# Substitutions in a nanobody against a betaproteobacterial protein

The target is a cytoplasmic protein from Betaproteobacteria, or possibly one domain of it. The site spans a helix, neighbouring strands and a loop near the C-terminus. Nothing here is measured: all structures and outcomes are computed predictions.

Target: MNKYRLQIWQYDRLWGSFESEGPQAKFAIQDMHHRLPAEQGFQFKLFIARDEKRIIESGPAGIRLLAAEVLYEEMAWPLLIHQPA

Starting nanobody: QVQLVESGGGLVQAEGSLRLSCLVSGDIKNILSLGWYRQAPGKQREFVARISVFDNTKYADSVRGRFTISKDNSKKTLYLQMGSLQPEDTAVYYCRLDSYGVYWGQGTQVTVSS

This is the structural model for those sequences.
């Protein structure tokens, strides 16, 4: 299941980002884009999660996850051709 | 950088059909949508059709059922198949790409005679 990050800018200043995953993520991204029109200065960068960096601790009870960092890749035109499995 | 070049416009009789093309070139990332807008003389530019990065399509009510937007990602080309054309469809048709910024083509004239 794909996880997306939409960075939102207005007049070249970062507002923040919107992250979504699950069955409705694509529709949520599209809805955010629709509701924030370019005519009001809104600009976007779209990223997709391709990997995750994990920090683990090994001990007597086995492996414990200490932290996980999602590694986002900027979506590009060729990525629009390759549909998720 | 990014260029959008429309083609396929021309003169057509009412009830006729026409297919517009928009070639997208340059180093393009973060494409959110590709779309078509049109502007008739003395009017504001209006939305016609859009296809999102996730292949969801949206149409203006005035063209729904008559126009079909599509893309060929391998050719980096956006299409607009226009059917059942009417004189009120006469306009300059513009390709629009939404990414970090908004990019417009130079437009292609479509003229529908009665």
């Amino acid at each position: 299941m794909n996880k997306y990050r939409l960075q939102i800018w207005q007049y070249d200043r970062l507002w923040g980002s919107f992250e979504s995953e699950g069955p409705q993520a694509k529709f949520a991204i599209q809805d955010m884009h629709h509701r924030l029109p370019a005519e009001q200065g809104f600009q976007f960068k779209l990223f997709i999660a391709r990997d995750e960096k994990r920090i683990i601790e090994s001990g007597p009870a086995g492996i414990r996850l200490l932290a996980a960092e999602v590694l986002y890749e900027e979506m590009a035109w060729p990525l629009l051709i390759h549909q998720p499995a | 950088q990014v260029q959008l070049v429309e083609s396929g416009g021309g003169l057509v009789q009412a009830e006729g059909s026409l297919r517009l093309s928009c070639l997208v070139s340059g180093d393009i990332k973060n494409i959110l949508s590709l779309g078509w807008y049109r502007q008739a003389p003395g009017k504001q530019r209006e939305f016609v059709a859009r296809i999102s990065v996730f292949d969801n399509t949206k149409y203006a009510d005035s063209v729904r059922g008559r126009f079909t937007i599509s893309k060929d990602n391998s050719k980096k080309t956006l299409y607009l198949q226009m059917g059942s054309l009417q004189p009120e469809d006469t306009a300059v048709y513009y390709c629009r790409l939404d990414s970090y910024g908004v990019y417009w083509g130079q437009g292609t004239q479509v003229t529908v005679s009665s």

Numbering is sequential along each chain, with no antibody scheme. The binder's CDR1 reaches the target's strands and loop tryptophan, Trp77. CDR2 lies against the helix around Gln30, and CDR3 meets both helix and strands. The starting nanobody is the first lead.

## Round 1

The substitutions are p.Asn30Asp/p.Phe54Ile/p.Asp55Asn. Binder Asn30 hydrogen-bonds to target Glu74 and the Leu46 backbone. In CDR2, Phe54 rests against target Tyr4, Lys26, Ile29 and Gln30, while Asp55 grazes target Gln83.

The binder is predicted to be far looser than the current lead, which stays. No reliable pose emerges. Charge repulsion from Glu74 or loss of the aromatic ring could be responsible.

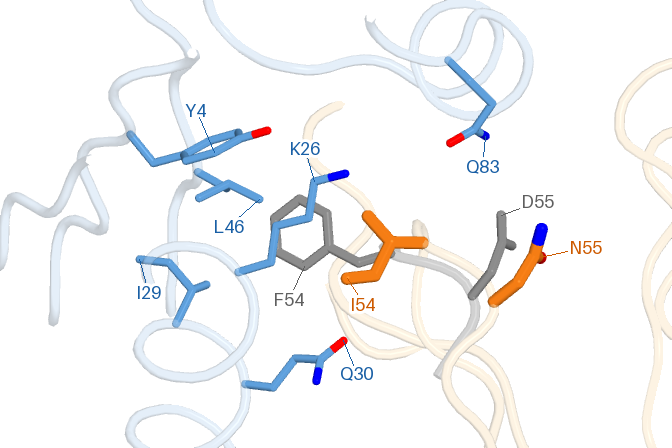
p.Phe54Ile/p.Asp55Asn laid onto the earlier pose near target Tyr4, Gln30 and Gln83, with old side chains gray, new ones orange and target residues blue. Throughout, dashed lines are the polar contacts of just the one model drawn; the description keeps to bonds found in a majority of the models.

## Round 2

In p.Lys29Ser/p.Val53Phe/p.Asn56Thr, the original residues touch target Glu74, Leu80 and Gln30, respectively.

Grafting these onto the current lead greatly loosens its predicted grip, so they are dropped. The variant has no dependable placement. A bulky ring at binder position 53 may crowd the interface, but no substitution is isolated.

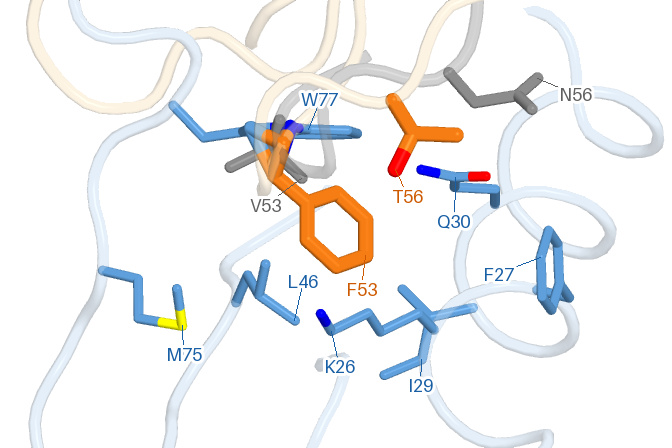
p.Val53Phe/p.Asn56Thr near target Gln30, Leu46 and Trp77.

## Round 3

p.Ser52Lys replaces a small CDR2 residue that hydrogen-bonds to target Gln30.

When it is introduced, predicted binding declines sharply, and Ser52 stays. The pose becomes uncertain. Lysine is probably too long for a position so close to the helix.

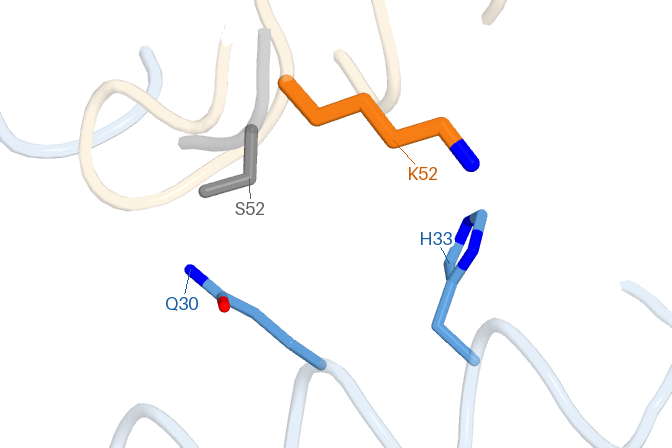
p.Ser52Lys near target Gln30 and His33.

## Round 4

p.Phe54Tyr adds a hydroxyl to the binder ring that sits among target Tyr4, Lys26, Ile29 and Gln30.

Predicted binding goes down steeply, and Phe54 is retained. No trustworthy pose is found. The pocket may lack room or a polar partner for the hydroxyl.

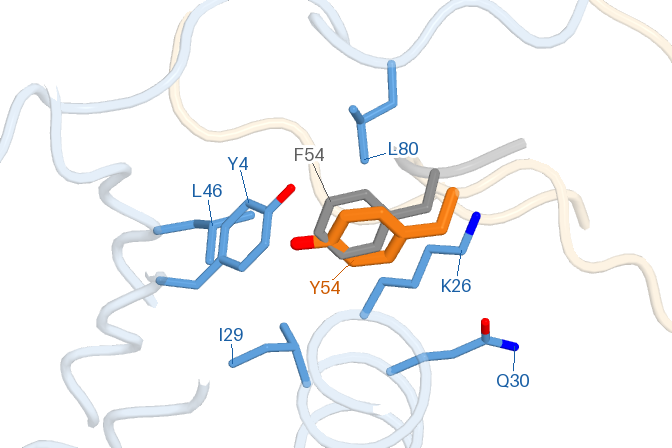
p.Phe54Tyr near target Tyr4, Lys26, Ile29 and Gln30.

## Round 5

Next is p.Asn56Ser/p.Arg96Asn/p.Tyr100Met. Binder Asn56 touches target Gln30. In CDR3, Arg96 forms a salt bridge with target Glu39, and Tyr100 lies on target Trp9, Gln43 and Lys45.

The model suggests lower affinity than before, so the current lead stands. Without a settled pose, the lost charge pair and the lost ring both remain plausible causes.

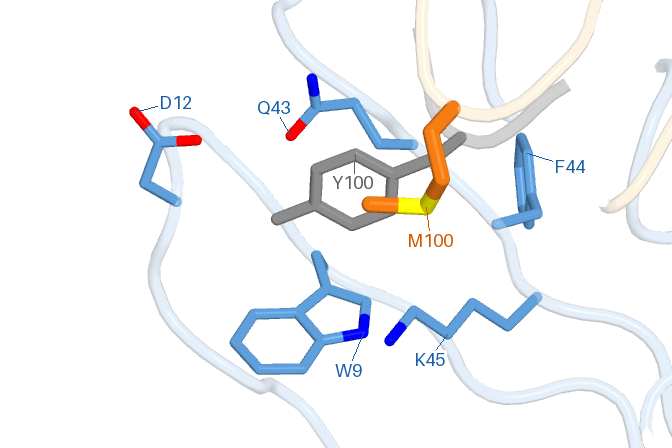
p.Tyr100Met near target Trp9, Gln43 and Lys45.

## Round 6

p.Asn56Asp puts a negative charge on the CDR2 residue resting against target Gln30.

Predicted binding afterwards is stronger, and the variant becomes the current lead. Asp56 only brushes Gln30, while binder Val53 picks up target Trp77. These contacts do not clearly explain the gain.

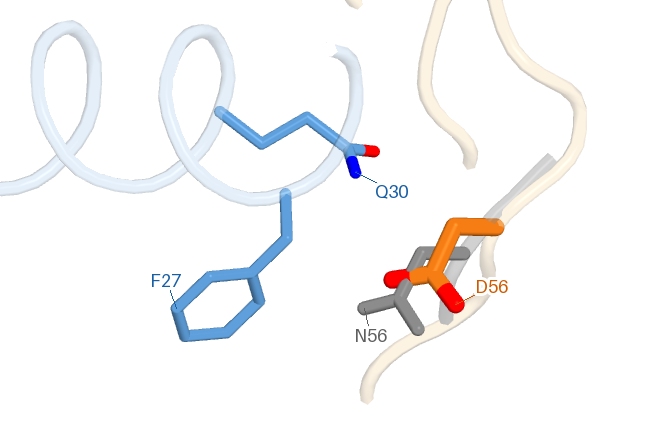
p.Asn56Asp near target Phe27 and Gln30.

## Round 7

The pair is p.Ile31Tyr/p.Tyr100Ile. Binder Ile31 touches target Trp77. Tyr100 covers target Trp9, Gln43 and Lys45, and in this lead hydrogen-bonds to target Asp12.

The binder is likely looser than the current lead, by prediction, and is set aside. Tyr31 still meets Trp77, but Ile100 merely skims target Gln43 and Phe44. Losing the flat ring is the likelier cause.

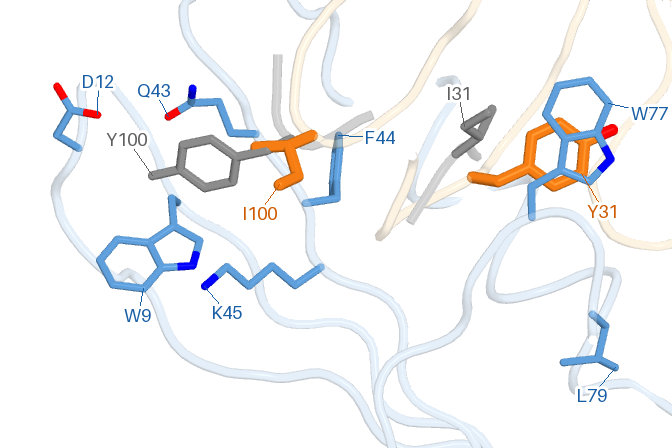
p.Ile31Tyr/p.Tyr100Ile near target Trp9, Gln43 and Trp77.

## Round 8

p.Tyr100Ala removes the binder ring spanning target Trp9, Gln43 and Lys45, along with its hydrogen bond to Asp12.

Grafting it onto the current lead greatly weakens the predicted grip, and it is discarded. Ala100 loses Trp9 and Asp12 and hardly reaches the rest. A methyl group appears too small to cover this surface.

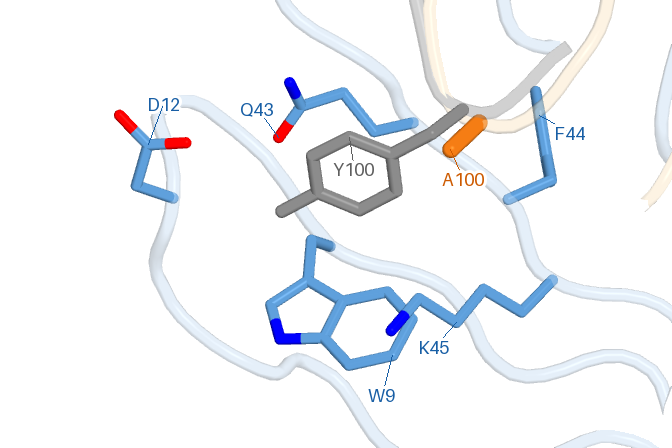
p.Tyr100Ala near target Trp9, Asp12, Gln43 and Lys45.

## Round 9

In p.Asn30Ser/p.Tyr100Phe, the old CDR1 asparagine hydrogen-bonds to target Glu74 and the Leu46 backbone. The tyrosine has its ring on target Trp9 and its hydroxyl toward Asp12.

With these introduced, predicted binding improves, and both are carried forward. Ser30 keeps those hydrogen bonds and pairs backbone to backbone with target Met75. Phe100 gives up Asp12 but keeps the ring contacts and bonds to the target's Phe44 backbone. Closer backbone pairing may help, though the credit cannot be divided.

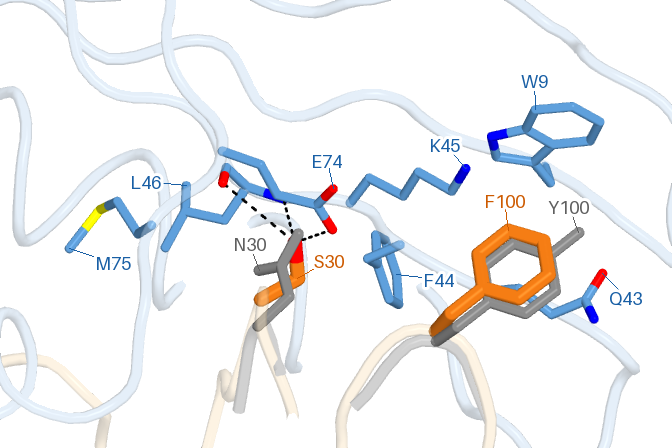
p.Asn30Ser/p.Tyr100Phe near target Trp9, Phe44, Leu46 and Glu74.

## Round 10

The set is p.Ile28Thr/p.Ile31Val/p.Gly101Arg. Both CDR1 isoleucines touch target Trp77, and Ile31 also reaches target Leu80. Gly101 in CDR3 has no lasting contact.

Predicted binding goes up, making this the current lead. Thr28 hydrogen-bonds to the Trp77 backbone, Val31 stays against Trp77, and Arg101 forms a salt bridge with target Asp12. Framework Lys71 also settles on Trp77. The new polar contacts plausibly contribute, but none is tested alone.

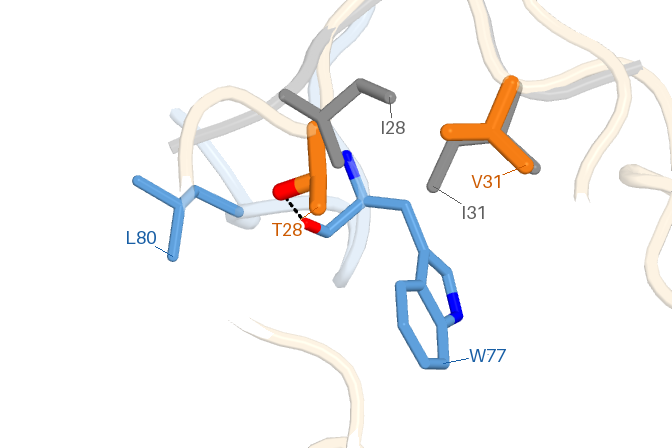
p.Ile28Thr/p.Ile31Val near target Trp77 and Leu80.

## Round 11

In p.Leu32Ile/p.Asp56Leu/p.Phe100Tyr, binder Leu32 starts against target His33 and Phe44. Asp56 grazes target Gln30, and Phe100 covers target Trp9, Gln43 and Lys45.

The model leaves affinity about where it was, so the current lead stays. Ile32 adds target Leu46, Leu56 leans on target Phe27 and Gln30, and Tyr100 regains Asp12. Binder Ser52 loses its hydrogen bond to Gln30, so gains and losses may cancel.

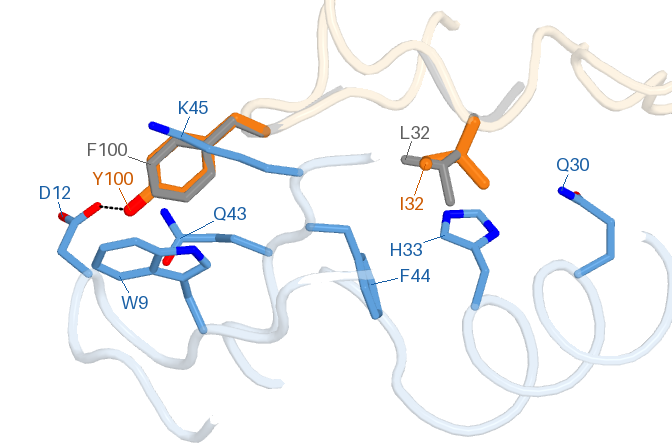
p.Leu32Ile/p.Phe100Tyr near target Trp9, Asp12, His33 and Phe44.

## Round 12

p.Ser30Ala removes the CDR1 hydroxyl that bonds to target Glu74 and the Leu46 backbone.

Predicted binding afterwards is weaker, and Ser30 is kept. Ala30 retains backbone pairing with target Met75 but loses the side-chain hydrogen bonds and its contact with target Lys45 and Leu46. This position seems to need a hydrogen-bond donor.

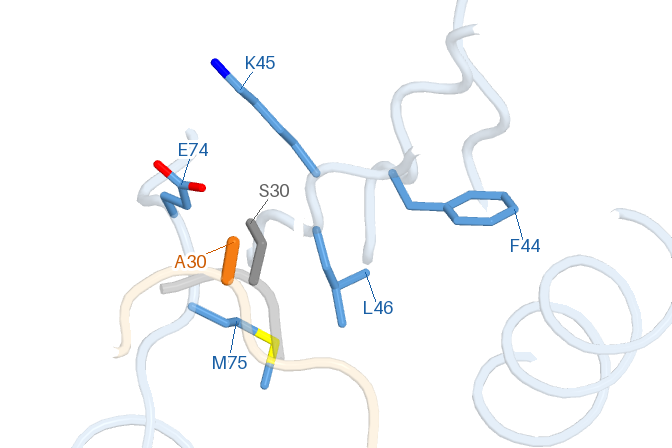
p.Ser30Ala near target Lys45, Leu46, Glu74 and Met75.

## Round 13

The substitutions are p.Thr28Ile/p.Ser30Asn/p.Arg101Ser. Binder Thr28 bonds to the target's Trp77 backbone, Ser30 to target Leu46 and Glu74, and Arg101 pairs with target Asp12.

The prediction is a looser binder than the current lead, which remains. Asn30 preserves the hydrogen bonds, but Ile28 lacks threonine's side-chain bond, and Ser101 has no stable partner. Framework Lys71 leaves Trp77. These losses may act together.

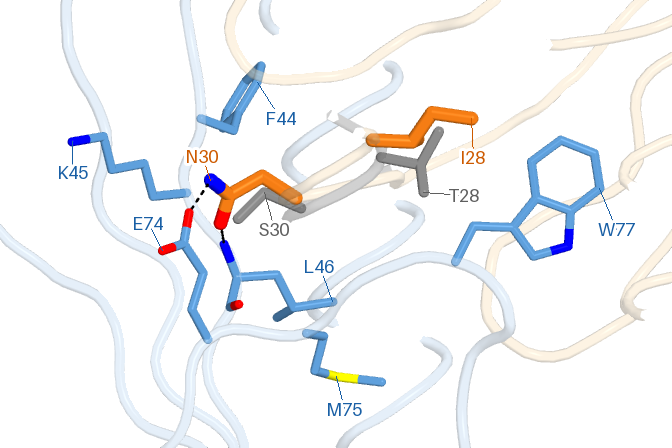
p.Thr28Ile/p.Ser30Asn near target Leu46, Glu74 and Trp77.

## Round 14

p.Lys58Asp reverses the charge of a CDR2 residue with no persistent target contact.

Grafting it on leaves the predicted grip essentially unchanged, and it is not adopted. Asp58 also stays clear of the target, which probably explains the tolerance, although binder Asp56 gains a hydrogen bond to target Gln30.

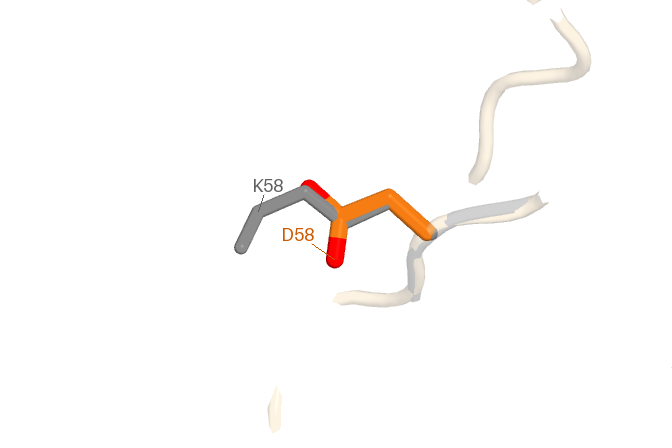
p.Lys58Asp, with no target residue close enough to be drawn.

## Round 15

In p.Leu34Met/p.Ser52Asp/p.Phe100Leu, binder Leu34 begins on target Trp77, Ser52 bonds to target Gln30, and Phe100 spans target Trp9, Gln43 and Lys45.

When these are introduced, predicted binding declines, and the current lead holds. Met34 keeps Trp77, Asp52 moves its hydrogen bond to target His34, and Leu100 loses Gln43. The result fits a preference for a ring at position 100, though Asp52 may share the cost.

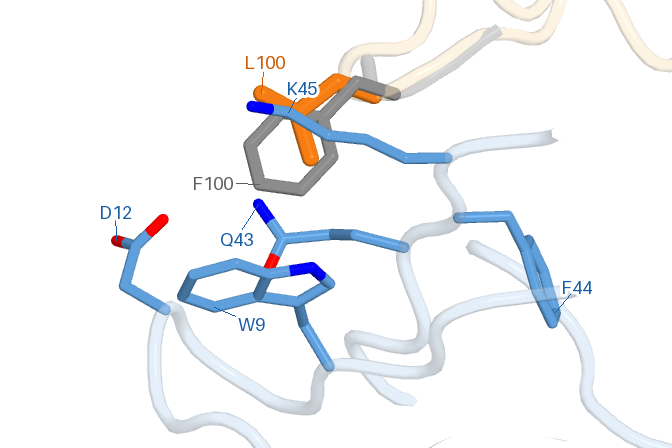
p.Phe100Leu near target Trp9, Gln43 and Lys45.

## Round 16

p.Val53Ile/p.Asp55Gly alters CDR2, where Val53 lightly touches target Leu46 and Met75, and Asp55 has no regular partner.

Predicted binding stays about level, so neither is kept. Ile53 reaches target Trp77, and Gly55 remains out of contact. The extra carbon apparently fits without adding much.

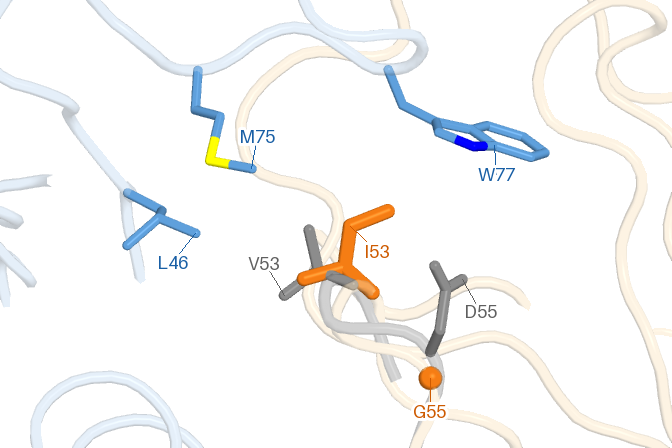
p.Val53Ile/p.Asp55Gly near target Leu46, Met75 and Trp77.

## Round 17

p.Asp55Gly/p.Lys58Asp changes CDR2 residues that both lack sustained contact with the target.

The model suggests similar affinity, and the current lead is unchanged. Neither new residue engages the target, though binder Asp56 again bonds to target Gln30. These positions seem peripheral.

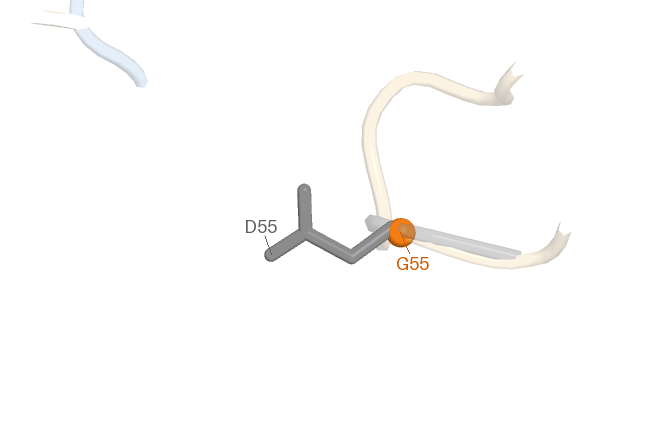
p.Asp55Gly, with no target residue near enough to be drawn.

## Round 18

In p.Leu32Val/p.Arg101Tyr, binder Leu32 initially touches target His33 and Phe44, and Arg101 pairs with target Asp12.

Predicted binding afterwards is about the same, and the current lead is retained. Val32 loses Phe44, Tyr101 only brushes target Asp12 and Gln43, and binder Arg50 gains a hydrogen bond to target His34. The salt bridge therefore looks dispensable, at least in this combination.

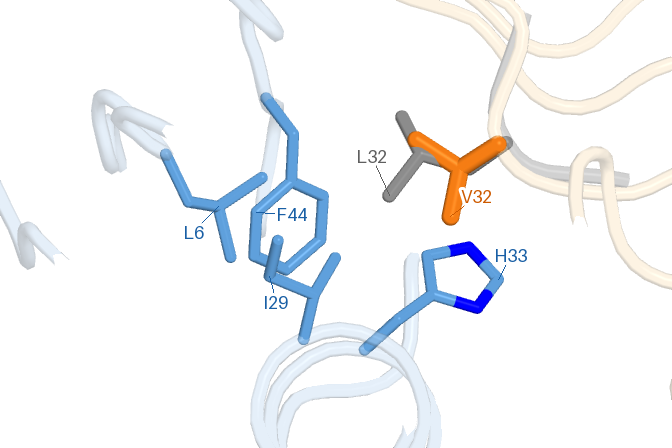
p.Leu32Val near target His33 and Phe44.

## What the predictions favor

The best design comes from round 10 and carries p.Ile28Thr/p.Asn30Ser/p.Ile31Val/p.Asn56Asp/p.Tyr100Phe/p.Gly101Arg. It is predicted to bind far better than the start, with a confidently modelled interface.

Final nanobody: QVQLVESGGGLVQAEGSLRLSCLVSGDTKSVLSLGWYRQAPGKQREFVARISVFDDTKYADSVRGRFTISKDNSKKTLYLQMGSLQPEDTAVYYCRLDSFRVYWGQGTQVTVSS

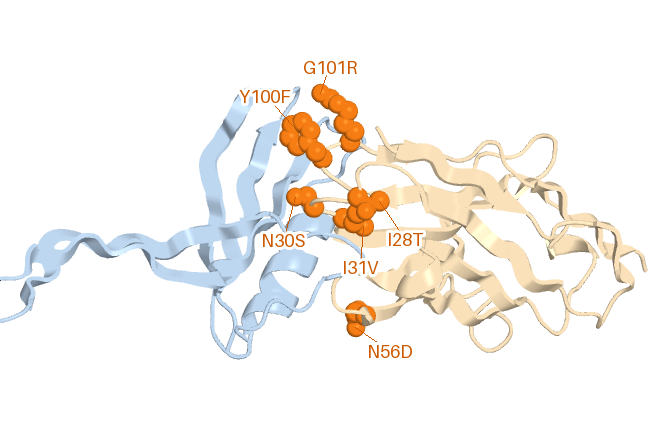
The final complex, target pale blue and binder pale orange, with side chains that differ from the start as orange spheres.

At the target's strands, the predictions favor a neutral hydrogen-bond donor at binder position 30, serine or asparagine, facing Leu46 and Glu74. They also favor phenylalanine or tyrosine at position 100, over target Trp9, Gln43 and Lys45. Around target Trp77, the best design places nonpolar Val24, Val31 and Leu34, with Thr28 bonding to the backbone.

Along the helix, the predictions favor small Ser52 beside target Gln30, unmodified Phe54, and aspartate over asparagine at 56. Binder Arg96 and Asp98 pair with target Glu39 and His33, though neither is tested alone. Arg101 complements target Asp12 but appears replaceable, and positions 55 and 58 tolerate change.

The clearest things to avoid are lysine at binder position 52, tyrosine at 54, and alanine at 30 or 100. Every variant without an aromatic ring at 100 is predicted to bind more weakly.